# Antibody Fv edits against a Fictibacillus sporulation protein

Target, a sporulation protein from Fictibacillus (possibly a single domain): MLKKCMSLFKLGQATIDLKLDSYELKPGENVNGFFLLKGRWMKQIIKRLECDLIVQNQEDKTERMIESVTTIYMSKELTPDGSIEIPMSYQLPDDLISSSPTVTYRLQTRLICDKSRCVDHDEITICG

Starting Fv (heavy chain H: and light chain L:, each numbered sequentially): VH: EVQLVQSGAEVKKPGSSVKVSCKASGGTFIHYTFSWVRQAPGQGLEWMGVIIPSRGRTNYAQKFQGRVTITADESTSTAYMELSSLRSEDTAVYYCARDFGPLPYGGFAYWGQGTLVTVSS VL: NFMLTQPHSVSESPGKTVTISCTRSSGSIDRLYLQWYQQRPGSAPTTVIYEGSNRPSGVPDRFSGSIDSSSNSASLTISGLKTEDEADYYCQSGDKSSKTVVFGGGTKLTVL

Structure prediction before any mutation:
């Protein structure tokens, strides 16, 4: 039973993916895209979606959350093989330090369901 | 090793200006932001403003708007604070502080040793 | 525009535990922008807690920070008090929307 549940649970977990219109961005720019939530064969209740802007500094080996991009509370069933698209629009802070080999940015998306969590990471480049 | 070394103590007359320097080492200068914080004798800490060197952008506390100018020189890894139209109540220790990296308006990781500025006639 | 309110002074005996509060007057406390500094007489401040509860390298684990969202306050807790802990303590918060930084008024800790 446990071995069967572990294998089926992984295969049945929902997925989350953030699709952006552009991955090269400027400080203060509106970032547009959508979250794509896909169901598998396990039914799940979506509780919340969190998206955060993260900066990583390789000089100090630190990772810091700059701010919450969005938090969406819901109580929505994600049916087997179903999908949900949620539009995303977010204005970047205008004080961001430019991307470099040692300073990198990403959007981290977490989908919190009644029985699982899914995480997606999308690197972005802050130009000029 | 991160260090913030400030210029030495100064004695100034009312109405004059002072420019304090803060040389940073131990990191890539433009990856961080630099704030100036002062402390009058027997008083608490008071934030004056910040510079984001990579953007050349500054923000000042309302109290100092119009009198303070914060600048930076990337080639020397040095931040500067100039306070004009000095008054006796500007007598204070002036600190520079570097943040934890690249999160503006956050916390300070390192502090300079402080620069005493005395304004007396 | 907001204020951070701290008690003016606190005291406690060596070996005991003290808690210093920091209450934000308006807007919710954001853990990512909440810090604590220690300042001994005649010295520059040093950072003892950043981002609500993190200790920089070299800060003893008897220093801890926490946030209580219901009272919109942060706390610095120092356990196993030592005479060397006698200092002024400041909370600080930034506000990215107003692009400013605010310090609390400071708390003088006396170790009796």
């Amino acid at each position: 039973m446990l071995k069967k549940c572990m294998s089926l649970f992984k295969l049945g977990q929902a997925t989350i993916d953030l699709k952006l219109d552009s991955y090269e961005l400027k400080p203060g720019e509106n970032v547009n895209g959508f979250f794509l939530l896909k169901g598998r064969w396990m039914k799940q209740i979506i509780k919340r979606l969190e998206c955060d802007l993260i900066v990583q500094n390789q000089e100090d080996k630190t990772e810091r959350m700059i701010e919450s991009v969005t938090t969406i509370y819901m109580s929505k069933e994600l049916t087997p093989d179903g999908s949900i698209e949620i539009p995303m629009s977010y204005q970047l802070p205008d004080d961001l330090i430019s991307s470099s080999p040692t300073v990198t940015y990403r959007l981290q998306t977490r989908l919190i369901c009644d029985k699982s969590r899914c995480v997606d990471h999308d690197e972005i480049t802050i130009c000029g | 090793e991160v260090q913030l070394v400030q210029s030495g103590a100064e004695v100034k007359k009312p109405g004059s200006s002072v420019k304090v320097s803060c040389k940073a080492s131990g990191g890539t200068f433009i990856h961080y932001t630099f704030s100036w914080v002062r402390q009058a004798p027997g008083q608490g800490l008071e934030w004056m403003g910040v510079i984001i060197p990579s953007r050349g952008r500054t923000n000042y506390a309302q109290k100092f708007q119009g009198r303070v100018t914060i600048t930076a020189d990337e080639s020397t890894s040095t931040a500067y604070m100039e306070l004009s139209s000095l008054r006796s109540e500007d007598t204070a220790v002036y600190y520079c502080a570097r943040d934890f990296g690249p999160l503006p308006y956050g916390g300070f990781a390192y502090w300079g040793q402080g620069t005493l500025v005395t304004v007396s006639s | 525009n907001f204020m951070l309110t701290q008690p003016h002074s606190v005291s406690e005996s060596p070996g005991k535990t003290v808690t210093i509060s920091c209450t934000r007057s308006s807007g919710s406390i954001d853990r990512l922008y909440l810090q604590w500094y220690q300042q001994r007489p005649g010295s520059a401040p040093t950072t003892v807690i950043y981002e609500g509860s993190n200790r920089p390298s070299g800060v003893p684990d008897r220093f801890s920070g926490s946030i209580d969202s219901s009272s919109n306050s942060a706390s610095l807790t120092i356990s196993g008090l030592k005479t060397e802990d006698e200092a002024d303590y400041y909370c600080q918060s930034g506000d990215k929307s107003s692009k400013t930084v605010v310090f609390g008024g400071g708390t003088k800790l006396t170790v009796l």

All structures, and all verdicts on whether an edit strengthened, weakened or preserved binding, were computed rather than measured.

## H:S54->I and H:L103->I

The mutant with H:S54->I and H:L103->I scored below the starting design, which remained the reference. H:S54 had grazed target I97, while H:L103 had rested against target R64 and I66. The mutant could not be placed reliably on the target, so its contacts were unknown. Isoleucine branches next to the backbone and may have fitted poorly in either loop.

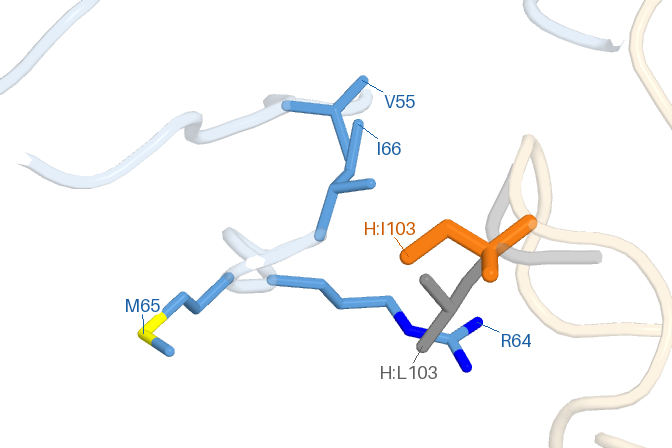
H:L103->I near target R64 and I66, with the old side chain gray, the new one orange and target residues blue. These views use one predicted model apiece and draw its polar contacts as dashes; the discussion ignores those that don't recur across predictions.

## H:P102->M and H:P104->Q

The predicted effect of H:P102->M with H:P104->Q was negative. H:P102 had covered target V55, I97 and V103, and H:P104 had leaned on target D95. No dependable pose emerged. Proline restricts the backbone, so replacing both with flexible residues may have loosened CDR-H3.

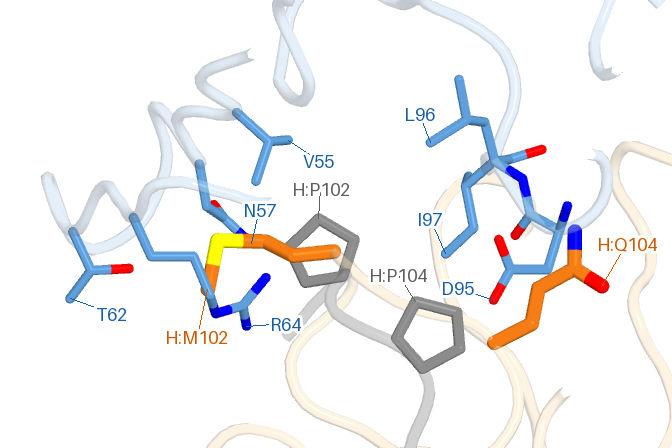
H:P102->M and H:P104->Q among target V55, D95 and I97.

## H:G27->N and L:D30->N

Together, H:G27->N and L:D30->N gave a predicted gain, and this mutant became the reference. H:N27 only brushed target E59, as the glycine had, and neither L:D30 nor L:N30 kept a lasting contact with the target. Elsewhere, the backbone of H:F100 gained a hydrogen bond to target R64. Contacts at the edited sites did not explain the result, and neither edit could be credited alone.

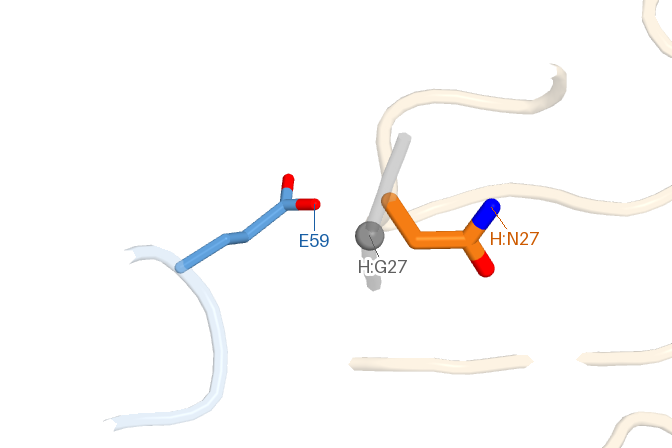
H:G27->N beside target E59.

## H:S54->R, H:R98->G and L:Y33->F

A large predicted loss followed H:S54->R, H:R98->G and L:Y33->F. In the reference, H:S54 had skimmed target I97, H:R98 had formed a salt bridge with target D60, and L:Y33 had hydrogen-bonded to the backbone of target I66. The mutant's placement was uncertain. Crowding by the new arginine or removal of the salt bridge could have contributed, but the three effects were not separable.

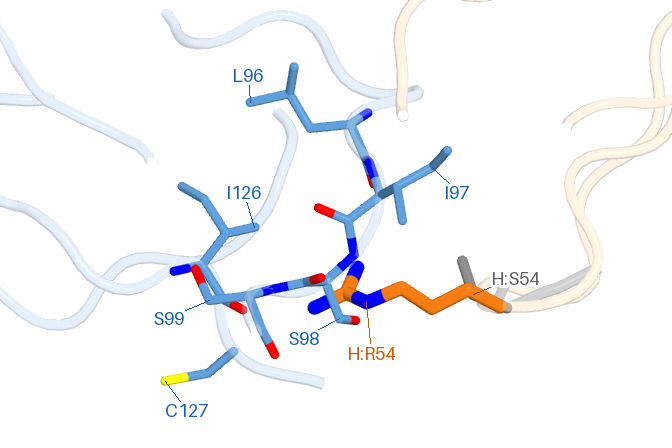
H:S54->R laid onto the reference pose, near target L96, I97 and S98.

## H:Y32->W, H:P102->T and L:Y33->M

With H:Y32->W, H:P102->T and L:Y33->M, the design scored far below the reference. H:Y32 had hydrogen-bonded to target E59 and D60, H:P102 had touched target V55 and I97, and L:Y33 had bonded to the backbone of target I66. No trustworthy complex was obtained. Both tyrosine hydroxyls were gone and a polar residue had replaced a proline facing hydrophobic side chains, so several parts of the interface may have suffered at once.

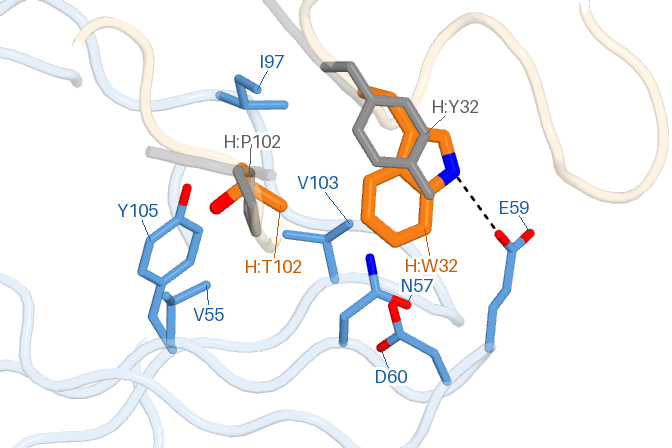
H:P102->T and H:Y32->W with target V55, E59, D60 and I97.

## H:N27->G and L:K99->N

Pairing H:N27->G with L:K99->N had a strongly negative predicted effect. H:N27 had made only glancing contact with target E59, whereas L:K99 had formed a salt bridge with target D94. The new contacts could not be established. Losing a positive charge beside an acidic target loop was the likelier cause, since the heavy-chain edit merely restored the starting residue.

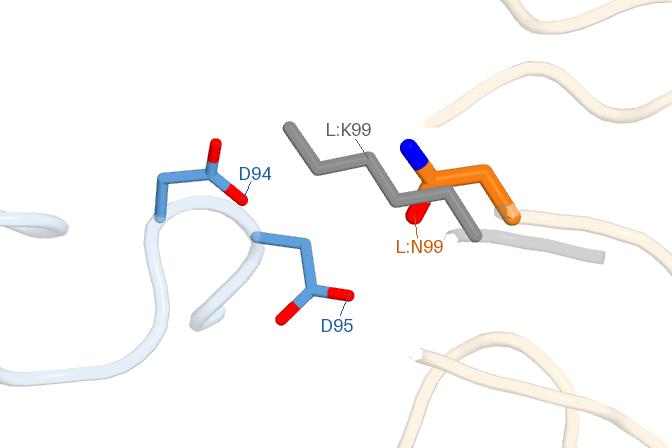
L:K99->N beside target D94 and D95.

## H:H31->R, H:L103->F and H:P104->H

The combination of H:H31->R, H:L103->F and H:P104->H scored far below the reference. H:H31 had hydrogen-bonded to target S100 and touched target V103, while H:L103 had lain against target R64 and I66, and H:P104 against target D95. Every replacement was larger, which made crowding plausible, though there was no reliable pose in which to check it.

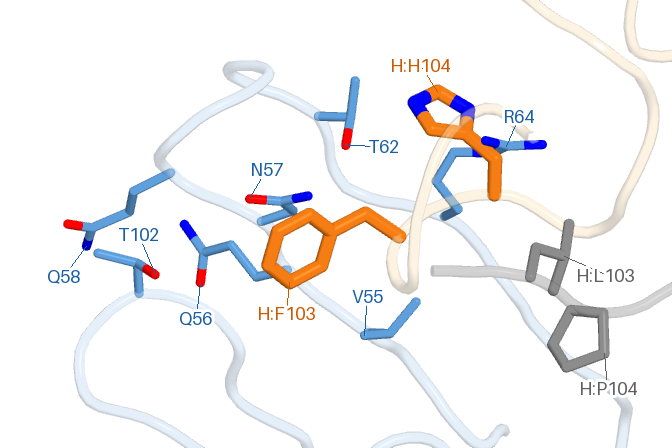
H:L103->F and H:P104->H laid onto the reference pose, near target V55, N57 and R64.

## H:N27->G and H:S54->A

H:N27->G with H:S54->A produced a large predicted loss. H:N27 had only just reached target E59, as had H:S54 with target I97, and the mutant's binding mode was unresolved. Such faint contacts did not explain the result. Every mutant replacing H:S54 had fared poorly, hinting that serine helped shape CDR-H2, although it was never edited alone.

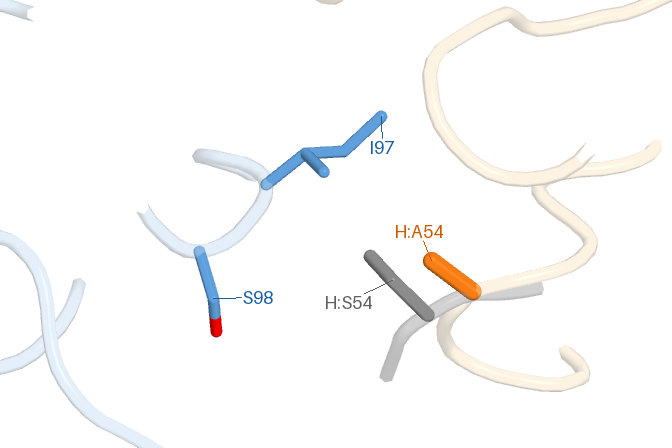
H:S54->A beside target I97 and S98.

## H:I52->L, H:R55->M and H:G101->L

The mutant carrying H:I52->L, H:R55->M and H:G101->L scored above the reference and replaced it. H:L52 sat against target D95, as the isoleucine had. H:M55 gave up the arginine's hydrogen bonds to target S98 and the backbones of target L96 and G128, but kept contact with target P27 and reached target D95. Where H:G101 had scarcely met target D60, T62 and R64, H:L101 nestled against target V55, R64 and I66.

The pose also shifted. H:D99 gained a salt bridge to target R64, and H:F100 settled against target V55 and N57 while losing its backbone hydrogen bond to target R64. H:R57 lost its salt bridge to target D95, and H:P102 left target V55. Better nonpolar coverage of the target's strands may have outweighed the lost polar bonds, but no edit was isolated.

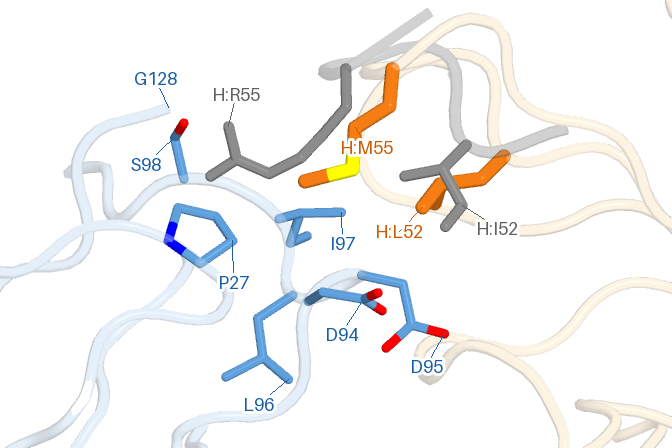
H:R55->M and H:I52->L among target P27, D95, L96 and S98.

## H:P102->L and L:E51->K

For H:P102->L with L:E51->K, the predicted effect was strongly negative. In the shifted reference, H:P102 had rested on target D95, and L:E51 had formed a salt bridge with target R64. The mutant found no convincing placement. Lysine would be expected to repel that arginine, and removing the proline may also have disturbed CDR-H3.

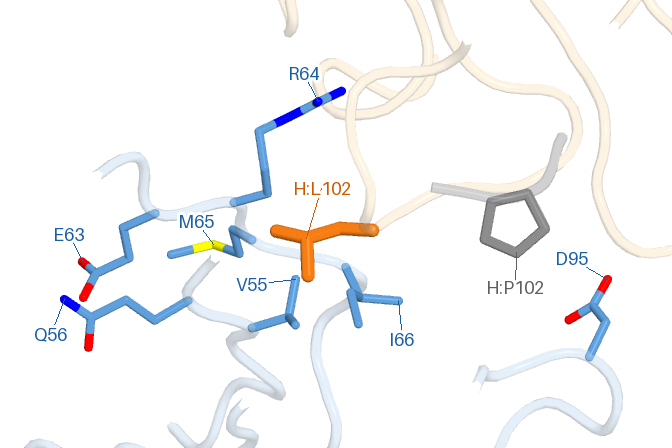
H:P102->L laid onto the reference pose, near target R64, I66 and D95.

## H:Y105->F

On its own, H:Y105->F brought a large predicted loss. The tyrosine had lain against target I66 and P93, while the phenylalanine's contacts could not be determined. Only a hydroxyl had been removed, and it had shown no hydrogen bond to the target in the reference, so the contacts left the loss unexplained.

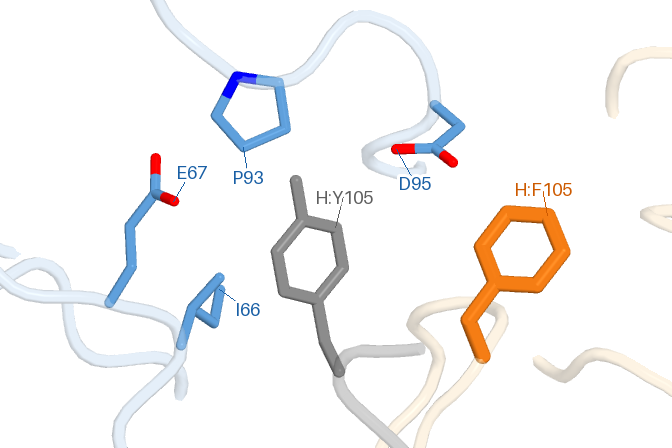
H:Y105->F laid onto the reference pose, near target I66, P93 and D95.

## H:Y105->W

The H:Y105->W mutant scored far below the reference. Without a credible pose, it was unclear whether the larger ring still met target I66 and P93. Taken with the phenylalanine result, this suggested that an aromatic ring was not enough and that the site favored tyrosine's particular shape and polar tip.

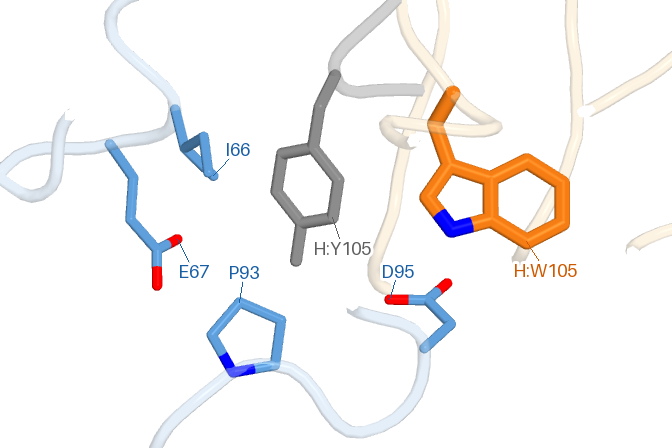
H:Y105->W laid onto the reference pose, near target I66, E67 and P93.

## H:P102->D

The predicted effect of H:P102->D alone was strongly negative. Proline had sat against target D95, and the mutant could not be positioned with confidence. Aspartate may have been repelled there, but neutral replacements had also appeared in losing mutants, so loss of proline's backbone constraint was the broader possible explanation.

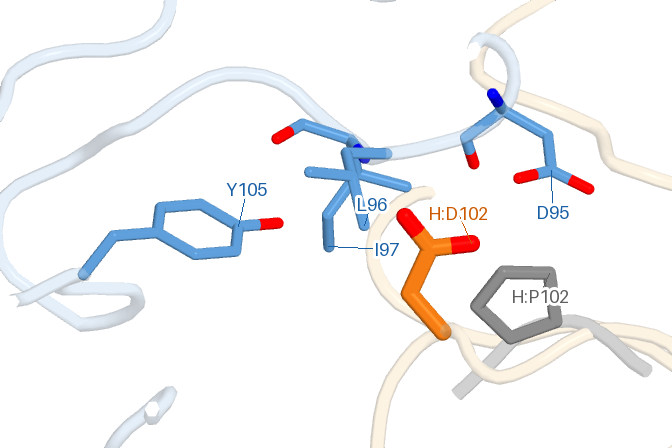
H:P102->D laid onto the reference pose, near target D95, L96 and I97.

## H:P102->R, L:L32->F and L:K99->F

Combining H:P102->R, L:L32->F and L:K99->F led to a large predicted loss. H:P102 had touched target D95, L:L32 had touched target M65, and L:K99 had paired with the charge of target D94. No clear pose replaced these contacts. The result was consistent with a need for the proline or the lysine, and said little about L:L32 itself.

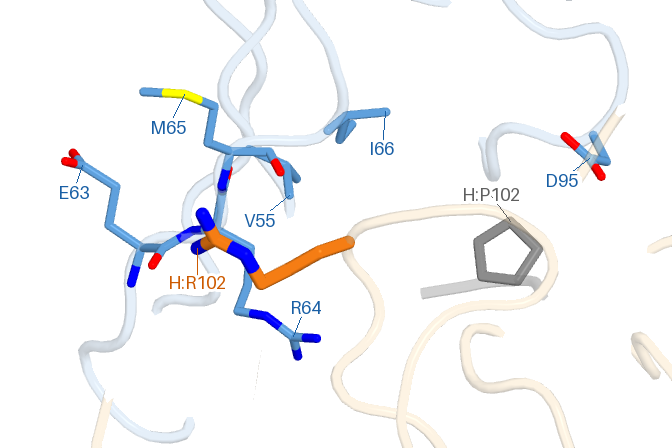
H:P102->R laid onto the reference pose, near target R64, I66 and D95.

## H:N27->G

By itself, H:N27->G scored far above the reference and was carried forward. Glycine, like asparagine, only grazed target E59. The new contacts lay elsewhere: H:H31 hydrogen-bonded to target E59, H:P102 reached target L96, and L:E51 met target M65. Glycine's backbone freedom may have let the Fv settle more closely. The result cast suspicion on the partner edits in the earlier mutants with this reversion, although those were made from a different reference.

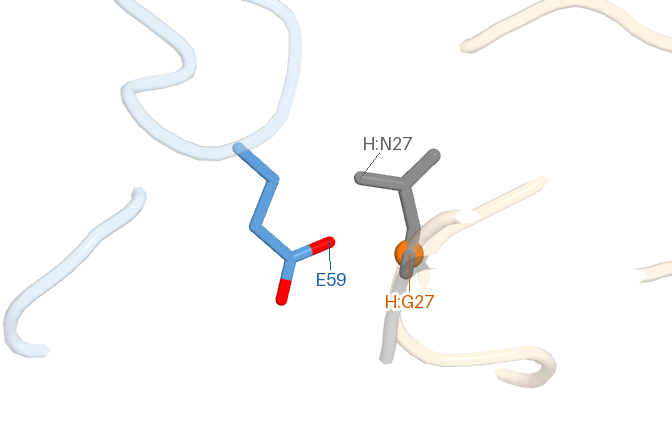
H:N27->G beside target E59.

## L:Y33->F

L:Y33->F scored about level with the reference and was not kept. The tyrosine had hydrogen-bonded to target E67. Phenylalanine instead rested against that residue, which H:Y105 now also touched. The added packing may have offset the lost bond, leaving the hydroxyl dispensable in this setting.

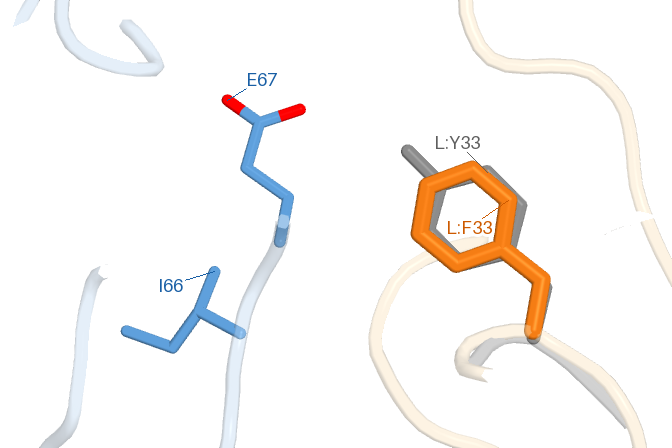
L:Y33->F beside target I66 and E67.

## The design with H:I52->L, H:R55->M, H:G101->L and L:D30->N

The best design was the reference obtained from the lone H:N27->G reversion, and it scored far above the start, with a confidently predicted interface. It retained H:I52->L, H:R55->M, H:G101->L and L:D30->N.

Final sequence: VH: EVQLVQSGAEVKKPGSSVKVSCKASGGTFIHYTFSWVRQAPGQGLEWMGVILPSMGRTNYAQKFQGRVTITADESTSTAYMELSSLRSEDTAVYYCARDFLPLPYGGFAYWGQGTLVTVSS VL: NFMLTQPHSVSESPGKTVTISCTRSSGSINRLYLQWYQQRPGSAPTTVIYEGSNRPSGVPDRFSGSIDSSSNSASLTISGLKTEDEADYYCQSGDKSSKTVVFGGGTKLTVL

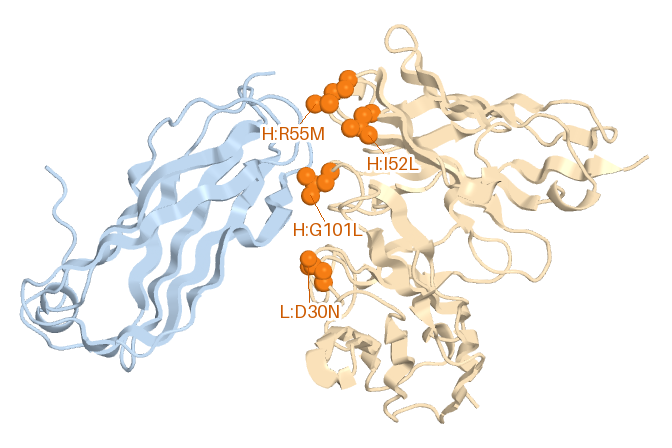
The whole final complex, with the target pale blue, the binder pale orange and side chains that differ from the start as orange spheres.

## What the predictions favored

The predictions favored a largely hydrophobic CDR-H3 spanning the target's strands and neighboring loop. H:F100 covered target V55, N57, I97 and V103, and H:L101 lay against target R64 and I66. The firmest preferences, backed by single edits, were for H:P102 against target D95 and L96, and H:Y105 against target I66 and P93.

Complementary charges surrounded this center. Acidic H:D99 and L:E51 met target R64, while basic H:R57 met target D94, L:K99 met target D94 and D95, and L:K96 met target E67. Polar H:T28, H:H31 and H:Y32 hydrogen-bonded to target E59, and nonpolar H:L52 and H:M55 flanked target D95. These roles rested on modelled contacts and, for some, combined edits.

In the final setting, glycine was favored over asparagine at H:G27, and L:Y33 tolerated phenylalanine. The predictions argued against replacing H:P102 or exchanging H:Y105 for phenylalanine or tryptophan. Less directly, they argued against altering H:S54 or H:L103, reversing the charge of L:E51, or neutralizing L:K99.